# Nanobody substitutions against a Streptomyces STAS domain-containing protein

Target, a STAS domain-containing protein from Streptomyces: MITMDVQCSGGSVLAKVSGNLDDEAGAALQRALEGVTGFERDLMVDLHGMVSMDADGLLHLLDLHRRAEGLGLRVLAIGWQPQPQRLMAEVAGIPGPGSAVGERYALAGFRRLIEERAQRARDRADFAAGWLPRA

Starting nanobody, numbered sequentially like the target: QVQLVESGGGLVQAGGSLRLSCAASGSIFGIYIMGWYRQAPGKQRELVATIVSGGYTEYADSVKGRFTISRDNAKNTVYLQMNSLKPEDTAVYYCRHIIITPDDYETYWGQGTQVTVSS

Predicted starting complex, target first:
């Protein structure tokens, strides 16, 4: 269960998220976009209070990102806590942040890494079929 | 398109163990999350355990220390080892695969396998 405080100011939507991001979070996250007027450029998601995230919560976060981009917003997430950051890193295969509690993961970077990993997996399947040399 | 086949459910005494299996047919590429969910009669479906493509696992608090999720990538199979079973673990257990792409995700569910823990 999460709680969320949303403010619109200065061309940004600011969503402060607290608690546990799980399956029940979907409607709450989508409310971050209810105040969008068309003058905003960014959605900043403050995750300092979000201490845990499960698989369903991750899907809701990705849905929020996709919908915000559809409204013309650039999505920035800050304040990743240790467990949610580890889930993101392990899903996306991002090297490097495992020992550090990092604040610098951006959801746009996450999307690019998803695409890169999907392409590498397709290339490995082509290798198994004899098309590409083994790496 | 992915099809999921679950097995390993059944009746077991409290304190006993079961191992559930979920074999995926079809090609799985990229980034994925695999998991087990359960639904007891009259209750909402709840997440039990997940394992992601990078190997990271998470568990519901109610099963931590008793259940272990694992996978065999060569067989496209995910397992749930359930130890120290309690009557409150009685439920239909569902396997789920989520395949994540940059623009969307696809989710697939198994048909479920009954686990009954007698006192």
């Amino acid at each position: 269960m999460i709680t969320m405080d949303v403010q619109c100011s200065g061309g940004s939507v600011l969503a402060k998220v607290s608690g546990n991001l799980d399956d029940e979070a979907g409607a709450a996250l989508q409310r971050a976009l209810e105040g969008v007027t068309g003058f905003e450029r960014d959605l900043m998601v403050d995750l300092h209070g979000m201490v845990s995230m499960d698989a369903d919560g991750l899907l809701h976060l990705l849905d929020l990102h996709r919908r915000a981009e559809g409204l013309g917003l650039r999505v920035l997430a800050i304040g990743w806590q240790p467990q949610p950051q580890r889930l993101m890193a392990e899903v996306a295969g991002i090297p490097g942040p495992g020992s550090a509690v990092g604040e610098r993961y951006a959801l746009a970077g996450f999307r690019r890494l998803i695409e890169e990993r999907a392409q590498r997996a397709r290339d490995r399947a082509d290798f198994a079929a004899g098309w590409l040399p083994r790496a | 398109q992915v099809q999921l086949v679950e097995s390993g459910g059944g009746l077991v005494q409290a304190g006993g163990s079961l191992r559930l299996s979920c074999a995926a047919s079809g090609s799985i590429f990229g980034i994925y999350i695999m998991g087990w969910y359960r639904q007891a009669p009259g209750k909402q479906r709840e997440l039990v355990a997940t394992i992601v493509s990078g190997g990271y696992t998470e568990y519901a608090d109610s099963v931590k220390g008793r259940f272990t999720i694992s996978r065999d990538n060569a067989k496209n199979t995910v397992y749930l080892q359930m130890n120290s079973l309690k009557p409150e673990d009685t439920a239909v257990y569902y396997c789920r695969h989520i395949i994540i792409t940059p623009d969307d995700y696809e989710t697939y569910w198994g048909q479920g396998t009954q686990v009954t823990v007698s006192s």

All structures and changes in binding described here come from computation, not measurement.

## Around CDR3 and the target's Leu59

Q: What does I98V, in the nanobody's CDR3, do?

A: The variant is predicted to bind more weakly and is dropped. Ile98 packs against Leu59 on a target helix, and valine, one carbon shorter, may not reach as well. The variant has no reliable pose to confirm this.

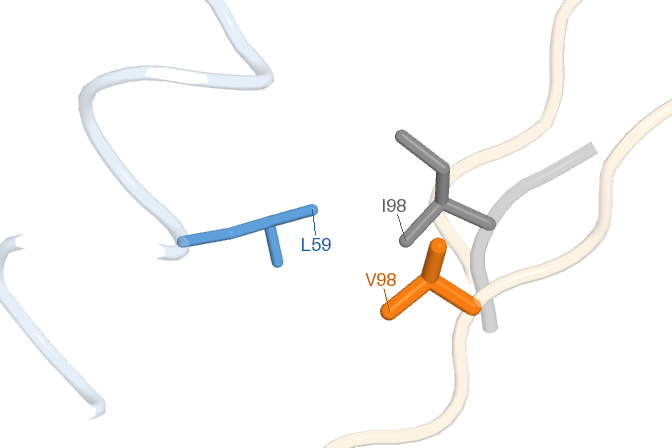
I98V beside target Leu59, with the old side chain gray, the new one orange and target residues blue, as in all close-ups. Each close-up shows one of several predicted models, with close polar atoms joined by dashes; the text follows the consensus of the predictions, so the two can differ.

Q: How does D103G, also in CDR3, fare?

A: The modelled interaction gets stronger, and this becomes the parent sequence. Asp103 forms a salt bridge with target Arg111, whereas Gly103 only grazes target Arg66 and Glu115. Nanobody Ile31 also trades target Val91 for Ala118. The contacts don't explain the gain, though removing a negative charge near Glu115 may help.

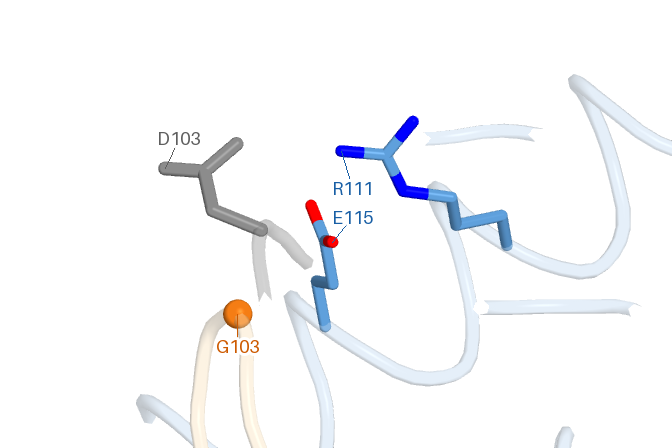
D103G with target Arg111 and Glu115.

Q: What happens with F29Q/R96Y/I98Y, spanning CDR1 and CDR3?

A: By the model, this variant is far less likely to bind, and it is discarded. In the parent sequence, Phe29 rests on target Ala125, Arg96 pairs with target Asp56, and Ile98 packs on target Leu59. Tyrosine cannot form that salt bridge, but with simultaneous substitutions and no dependable pose, the cause stays open.

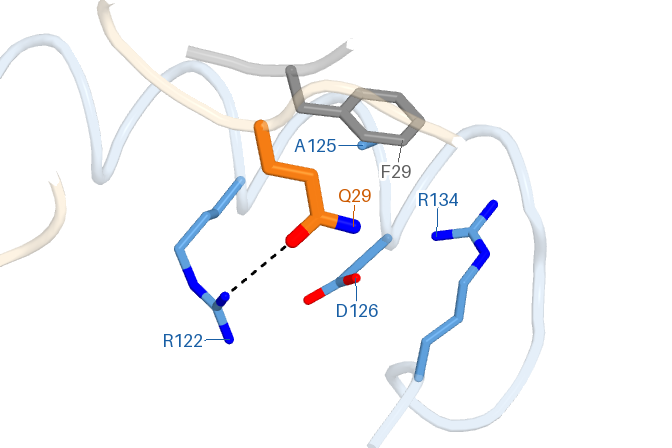
F29Q with target Arg122, Ala125, Asp126 and Arg134.

Q: What is the effect of Y105F in CDR3?

A: Predicted binding is much weaker, so Tyr105 stays. Its ring packs on target Leu59, and phenylalanine lacks only its hydroxyl. That group hydrogen-bonds to target Asp63 in the starting design, so its loss is a plausible cause. However, the bond is not evident in the current parent sequence, and the variant's pose is uncertain.

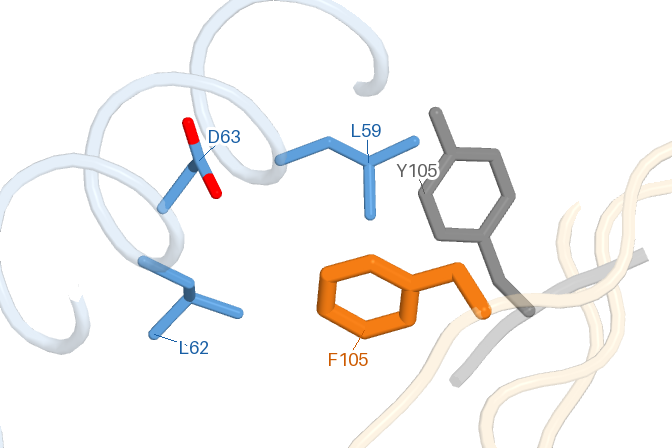
Y105F with target Leu59, Leu62 and Asp63.

Q: How does the model respond to I100Y in CDR3?

A: The interaction it predicts gets much weaker, and the substitution is rejected. Ile100 lies against target Leu59 in a hydrophobic patch. Tyrosine adds both bulk and a polar hydroxyl, and either might be unwelcome. No convincing pose emerges to distinguish them.

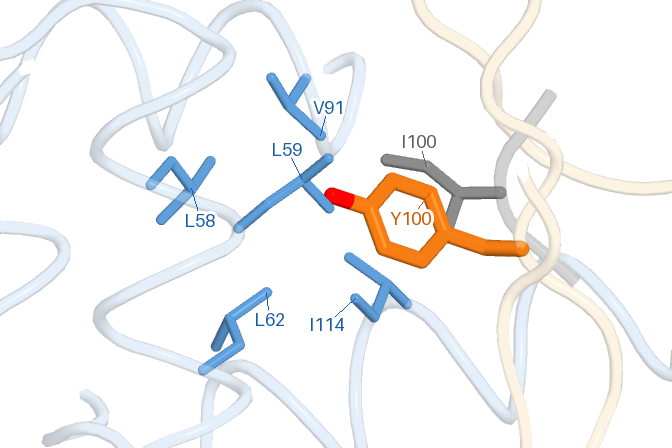
I100Y amid target Leu58, Leu59, Leu62, Val91 and Ile114.

Q: And I100F, at the same position?

A: This variant is predicted to bind much more tightly and becomes the parent sequence. Phe100 keeps the contact with target Leu59 and extends to Val91 and Ile114. Nanobody Ile31 regains target Val91, and Tyr105 again hydrogen-bonds to target Asp63. The patch evidently has room for a ring, which suggests that tyrosine's problem is burying its hydroxyl.

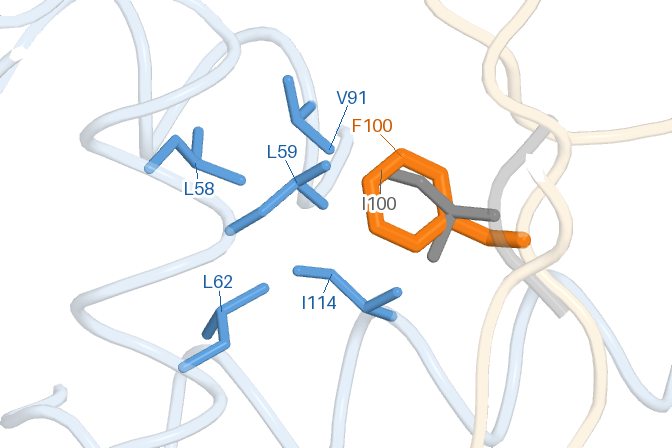
I100F amid target Leu58, Leu59, Leu62, Val91 and Ile114.

## CDR2, neighbouring loops and the target's Glu90 helix

Q: What does G54S do in CDR2?

A: Predicted binding is essentially unchanged, and the parent sequence keeps glycine. Gly54 has no consistent target contact, while Ser54 hydrogen-bonds to target Glu90. Such a bond may do little more than replace one to water.

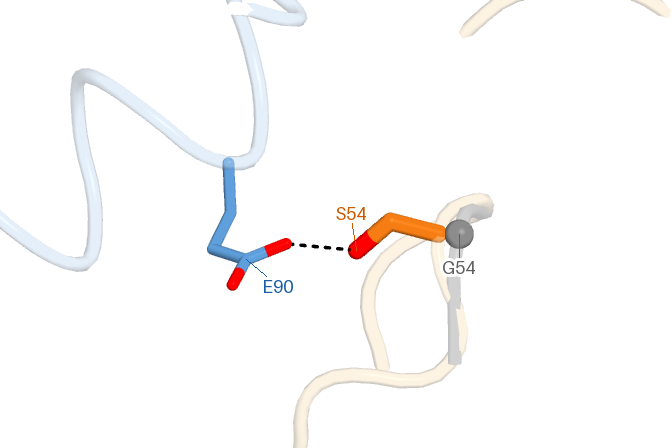
G54S beside target Glu90.

Q: What follows from E58Q/I99L/D104G, across CDR2 and CDR3?

A: The variant is more likely to bind, by the model, and all three substitutions enter the parent sequence. Glu58 packs against and hydrogen-bonds to target Gln83. Gln58 instead bonds to the backbone of target Met53, in a loop, while nanobody Tyr56 gains a bond to Gln83.

Neither residue at position 99 steadily touches the target, and position 104 goes from brushing target Arg66 to brushing Glu115. Shedding negative charge may suit this acid-rich surface, but no single substitution can be credited.

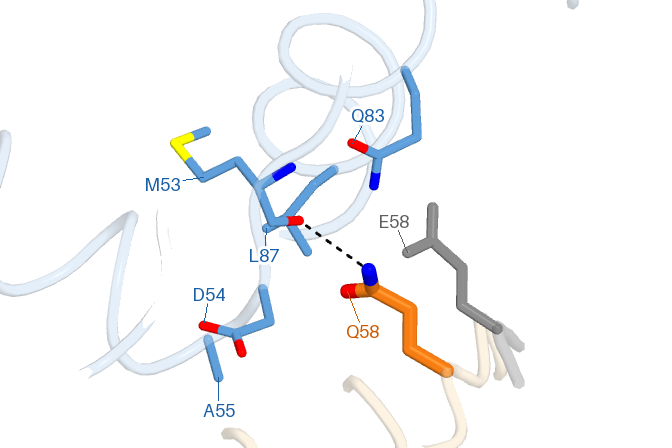
E58Q with target Met53, Asp54, Ala55, Gln83 and Leu87.

Q: How does I31L/G54F/R96V, with a substitution in each CDR, compare?

A: The modelled interaction gets far weaker, and the variant is set aside. The pose shifts. Leu31 keeps target Ile114 and Arg117 but loses Val91, and Phe54 packs on target Gly93, where glycine only skimmed Glu90. Val96 gives up the salt bridge to target Asp56 and gains nothing steady. That loss is a reasonable suspect, though it is not isolated.

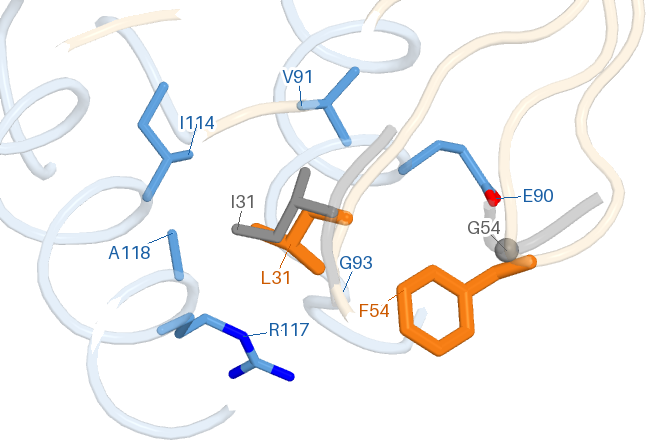
I31L and G54F with target Glu90, Val91, Gly93, Ile114, Arg117 and Ala118.

Q: What about Y56H in CDR2?

A: Binding is predicted to weaken, so Tyr56 is retained. Tyrosine lies along a target helix, packing on Arg86, Leu87 and Glu90 and hydrogen-bonding to Gln83. Histidine keeps only Glu90, probably because its smaller, more polar ring cannot span that surface.

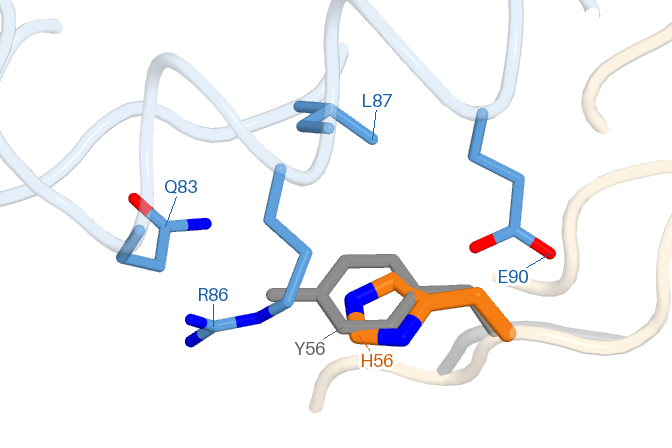
Y56H with target Gln83, Arg86, Leu87 and Glu90.

Q: What comes of T57I/T101L/T107S, in CDR2 and CDR3?

A: The model finds this variant about as likely to bind as the parent sequence, which stands. Positions 57 and 107 have no steady target contact before or after. Thr101 lightly touches target Glu115 and Ala118, and Leu101 only Ala118. These side chains appear peripheral.

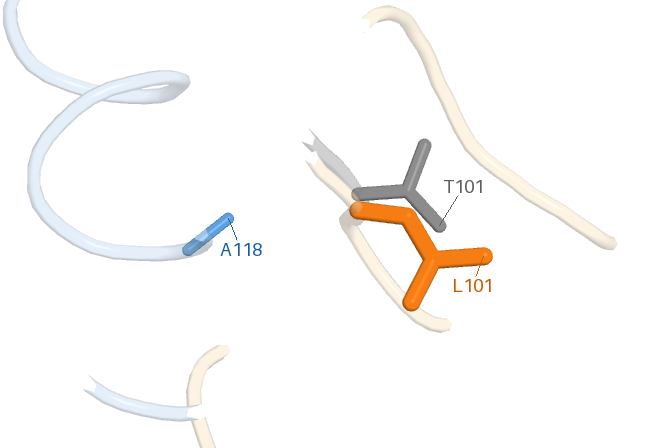
T101L near target Ala118.

Q: How does Y56K fare in CDR2?

A: It is predicted to bind far more weakly and is not kept. Like histidine, lysine retains only target Glu90, losing Gln83, Arg86 and Leu87. Nanobody Gln58 also loses its bond to target Met53. A flexible, charged chain seems a poor replacement for a broad ring, even with an acidic neighbour.

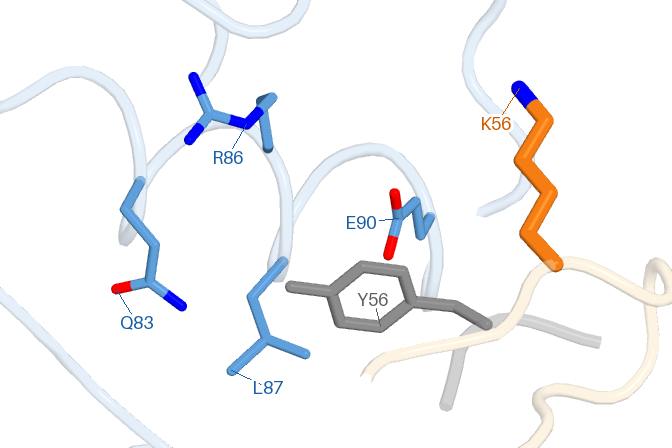
Y56K with target Gln83, Arg86, Leu87 and Glu90.

## The hydrophobic centre and its rim

Q: What does T101V do in CDR3?

A: The modelled interaction holds about level, and threonine stays. Valine has a similar shape and likewise just grazes target Glu115 and Ala118, so the hydroxyl seems dispensable. Elsewhere, the backbone of nanobody Gly103 gains a hydrogen bond to target Glu115, while Ile33 loses target Val91.

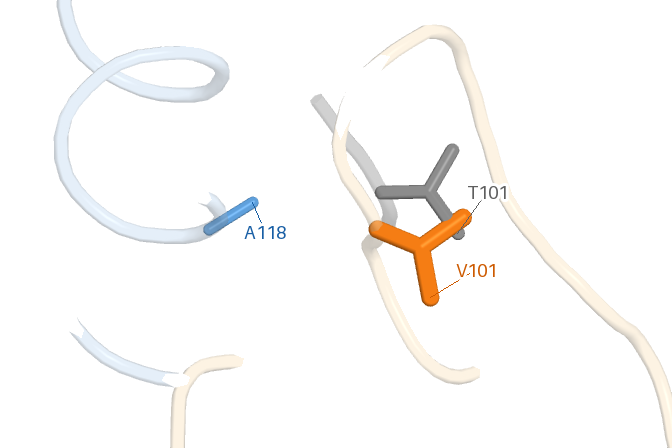
T101V near target Ala118.

Q: What is the effect of F29Y in CDR1?

A: Predicted binding hardly moves, and the parent sequence is unchanged. Phe29 rests on target Ala125, whereas Tyr29 makes no lasting contact. This suggests that the contact contributes little.

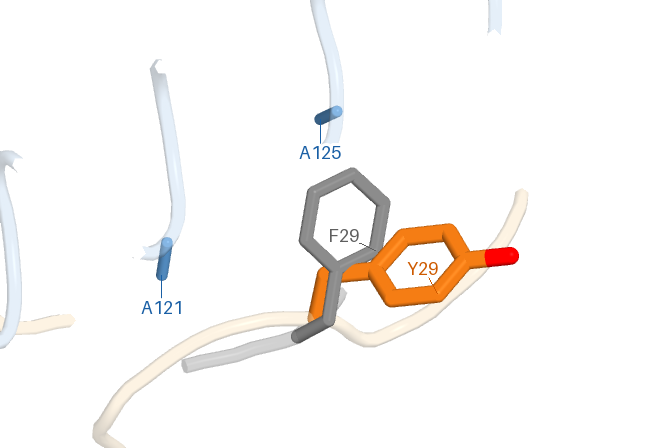
F29Y with target Ala121 and Ala125.

Q: What happens with F100L in CDR3?

A: The variant is less likely to bind, by the model, so Phe100 remains. Leucine keeps target Ile114 but loses Leu59 and Val91. Nanobody Ile33 also loses target Val91, and Tyr105 its packing on target Asp63. Like isoleucine, leucine is hydrophobic but apparently too small to fill the space as well as phenylalanine.

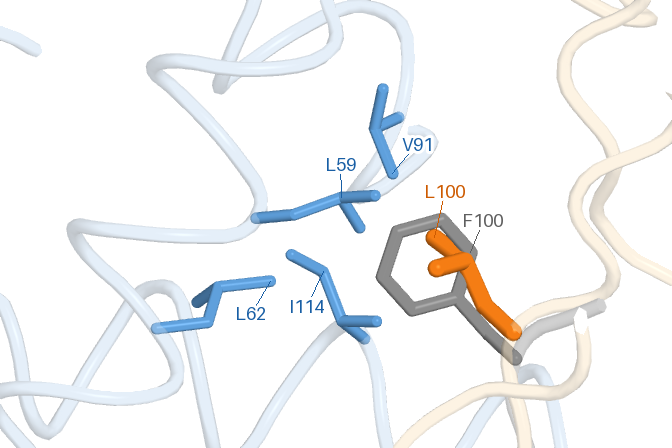
F100L amid target Leu59, Leu62, Val91 and Ile114.

Q: How does Y56F/F100T/Y105K, across CDR2 and CDR3, compare?

A: The modelled interaction gets much weaker, and the variant is dropped. Phe56 lacks the hydroxyl that bonds to target Gln83. Thr100 puts a small polar group where a ring met target Leu59, Val91 and Ile114, and Lys105 replaces the tyrosine lying on target Leu59 and Asp63. Any of these could matter, and there is no trustworthy pose to separate them.

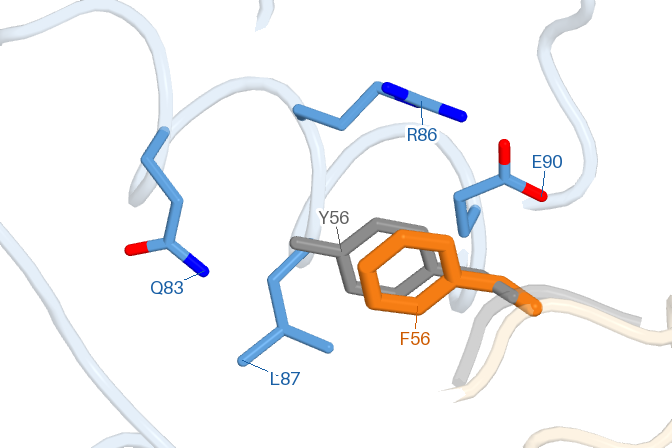
Y56F, with the variant laid onto the earlier design's pose, beside target Gln83, Arg86, Leu87 and Glu90.

Q: What does G103N do in CDR3?

A: It makes no clear difference to predicted binding, and glycine is kept. Both residues only brush target Glu115. Asparagine resembles an uncharged aspartate, so the earlier gain from D103G plausibly reflects lost charge more than glycine's flexibility.

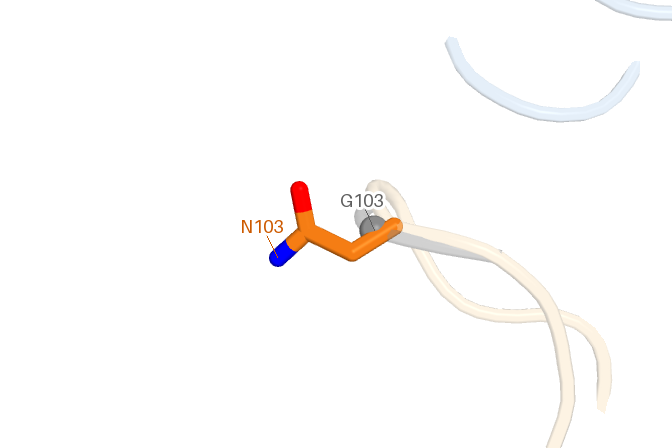
G103N, with no target residue close enough to be drawn.

Q: What follows from I33Y/G54D/Y105W, with a substitution in each CDR?

A: This variant is predicted to bind much more weakly and is rejected. The pose shifts, and framework Tyr37 loses its packing on target Asp56. Tyr33 keeps target Ala55 but trades Val91 for Leu87. Asp54 of the nanobody forms a salt bridge with target Arg117, yet sits close to the like-charged Glu90.

Trp105 packs on target Leu59, Leu62 and Asp63 without tyrosine's hydrogen bond to Asp63. Crowding, repulsion and the lost bond may each contribute.

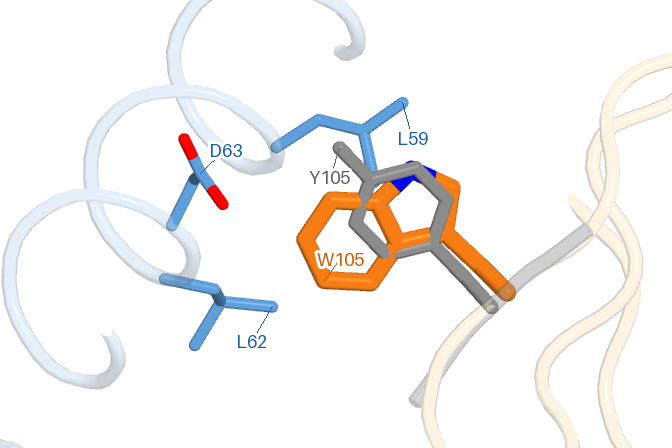
Y105W with target Leu59, Leu62 and Asp63.

## The whole interface

The best design carries E58Q/I99L/I100F/D103G/D104G. It is predicted to bind much more tightly than the starting nanobody, with a confidently modelled interface.

Final nanobody: QVQLVESGGGLVQAGGSLRLSCAASGSIFGIYIMGWYRQAPGKQRELVATIVSGGYTQYADSVKGRFTISRDNAKNTVYLQMNSLKPEDTAVYYCRHILFTPGGYETYWGQGTQVTVSS

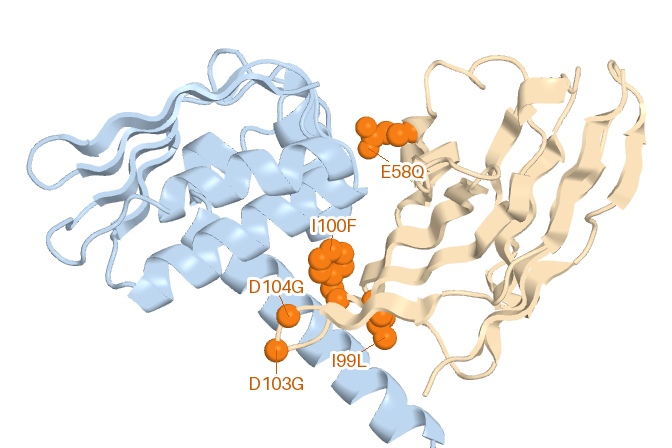
The final complex, with the target pale blue, the nanobody pale orange and side chains that differ from the start as orange spheres.

The predictions favor a large, nonpolar ring at nanobody position 100, where phenylalanine spans target Leu59, Val91 and Ile114. Around it, they favor isoleucine over valine at 98, and tyrosine at 105 to cover target Leu59 and bond to Asp63. Tyrosine is also preferred at 56, along the target helix from Gln83 to Glu90.

The nanobody's Arg96 and Tyr37 engage target Asp56, Ile31 and Ile33 meet Val91, and Gln58 bonds to the Met53 backbone, although none of these is tested alone. Neutral residues are favored at 103 and perhaps at 58 and 104, while positions 29, 54 and 101 tolerate modest changes.

The predictions argue against a hydroxyl-bearing ring or a smaller side chain at 100, removing the hydroxyl at 105, and histidine or lysine at 56. They also suggest that a salt bridge or hydrogen bond at the rim is not enough by itself to improve a design.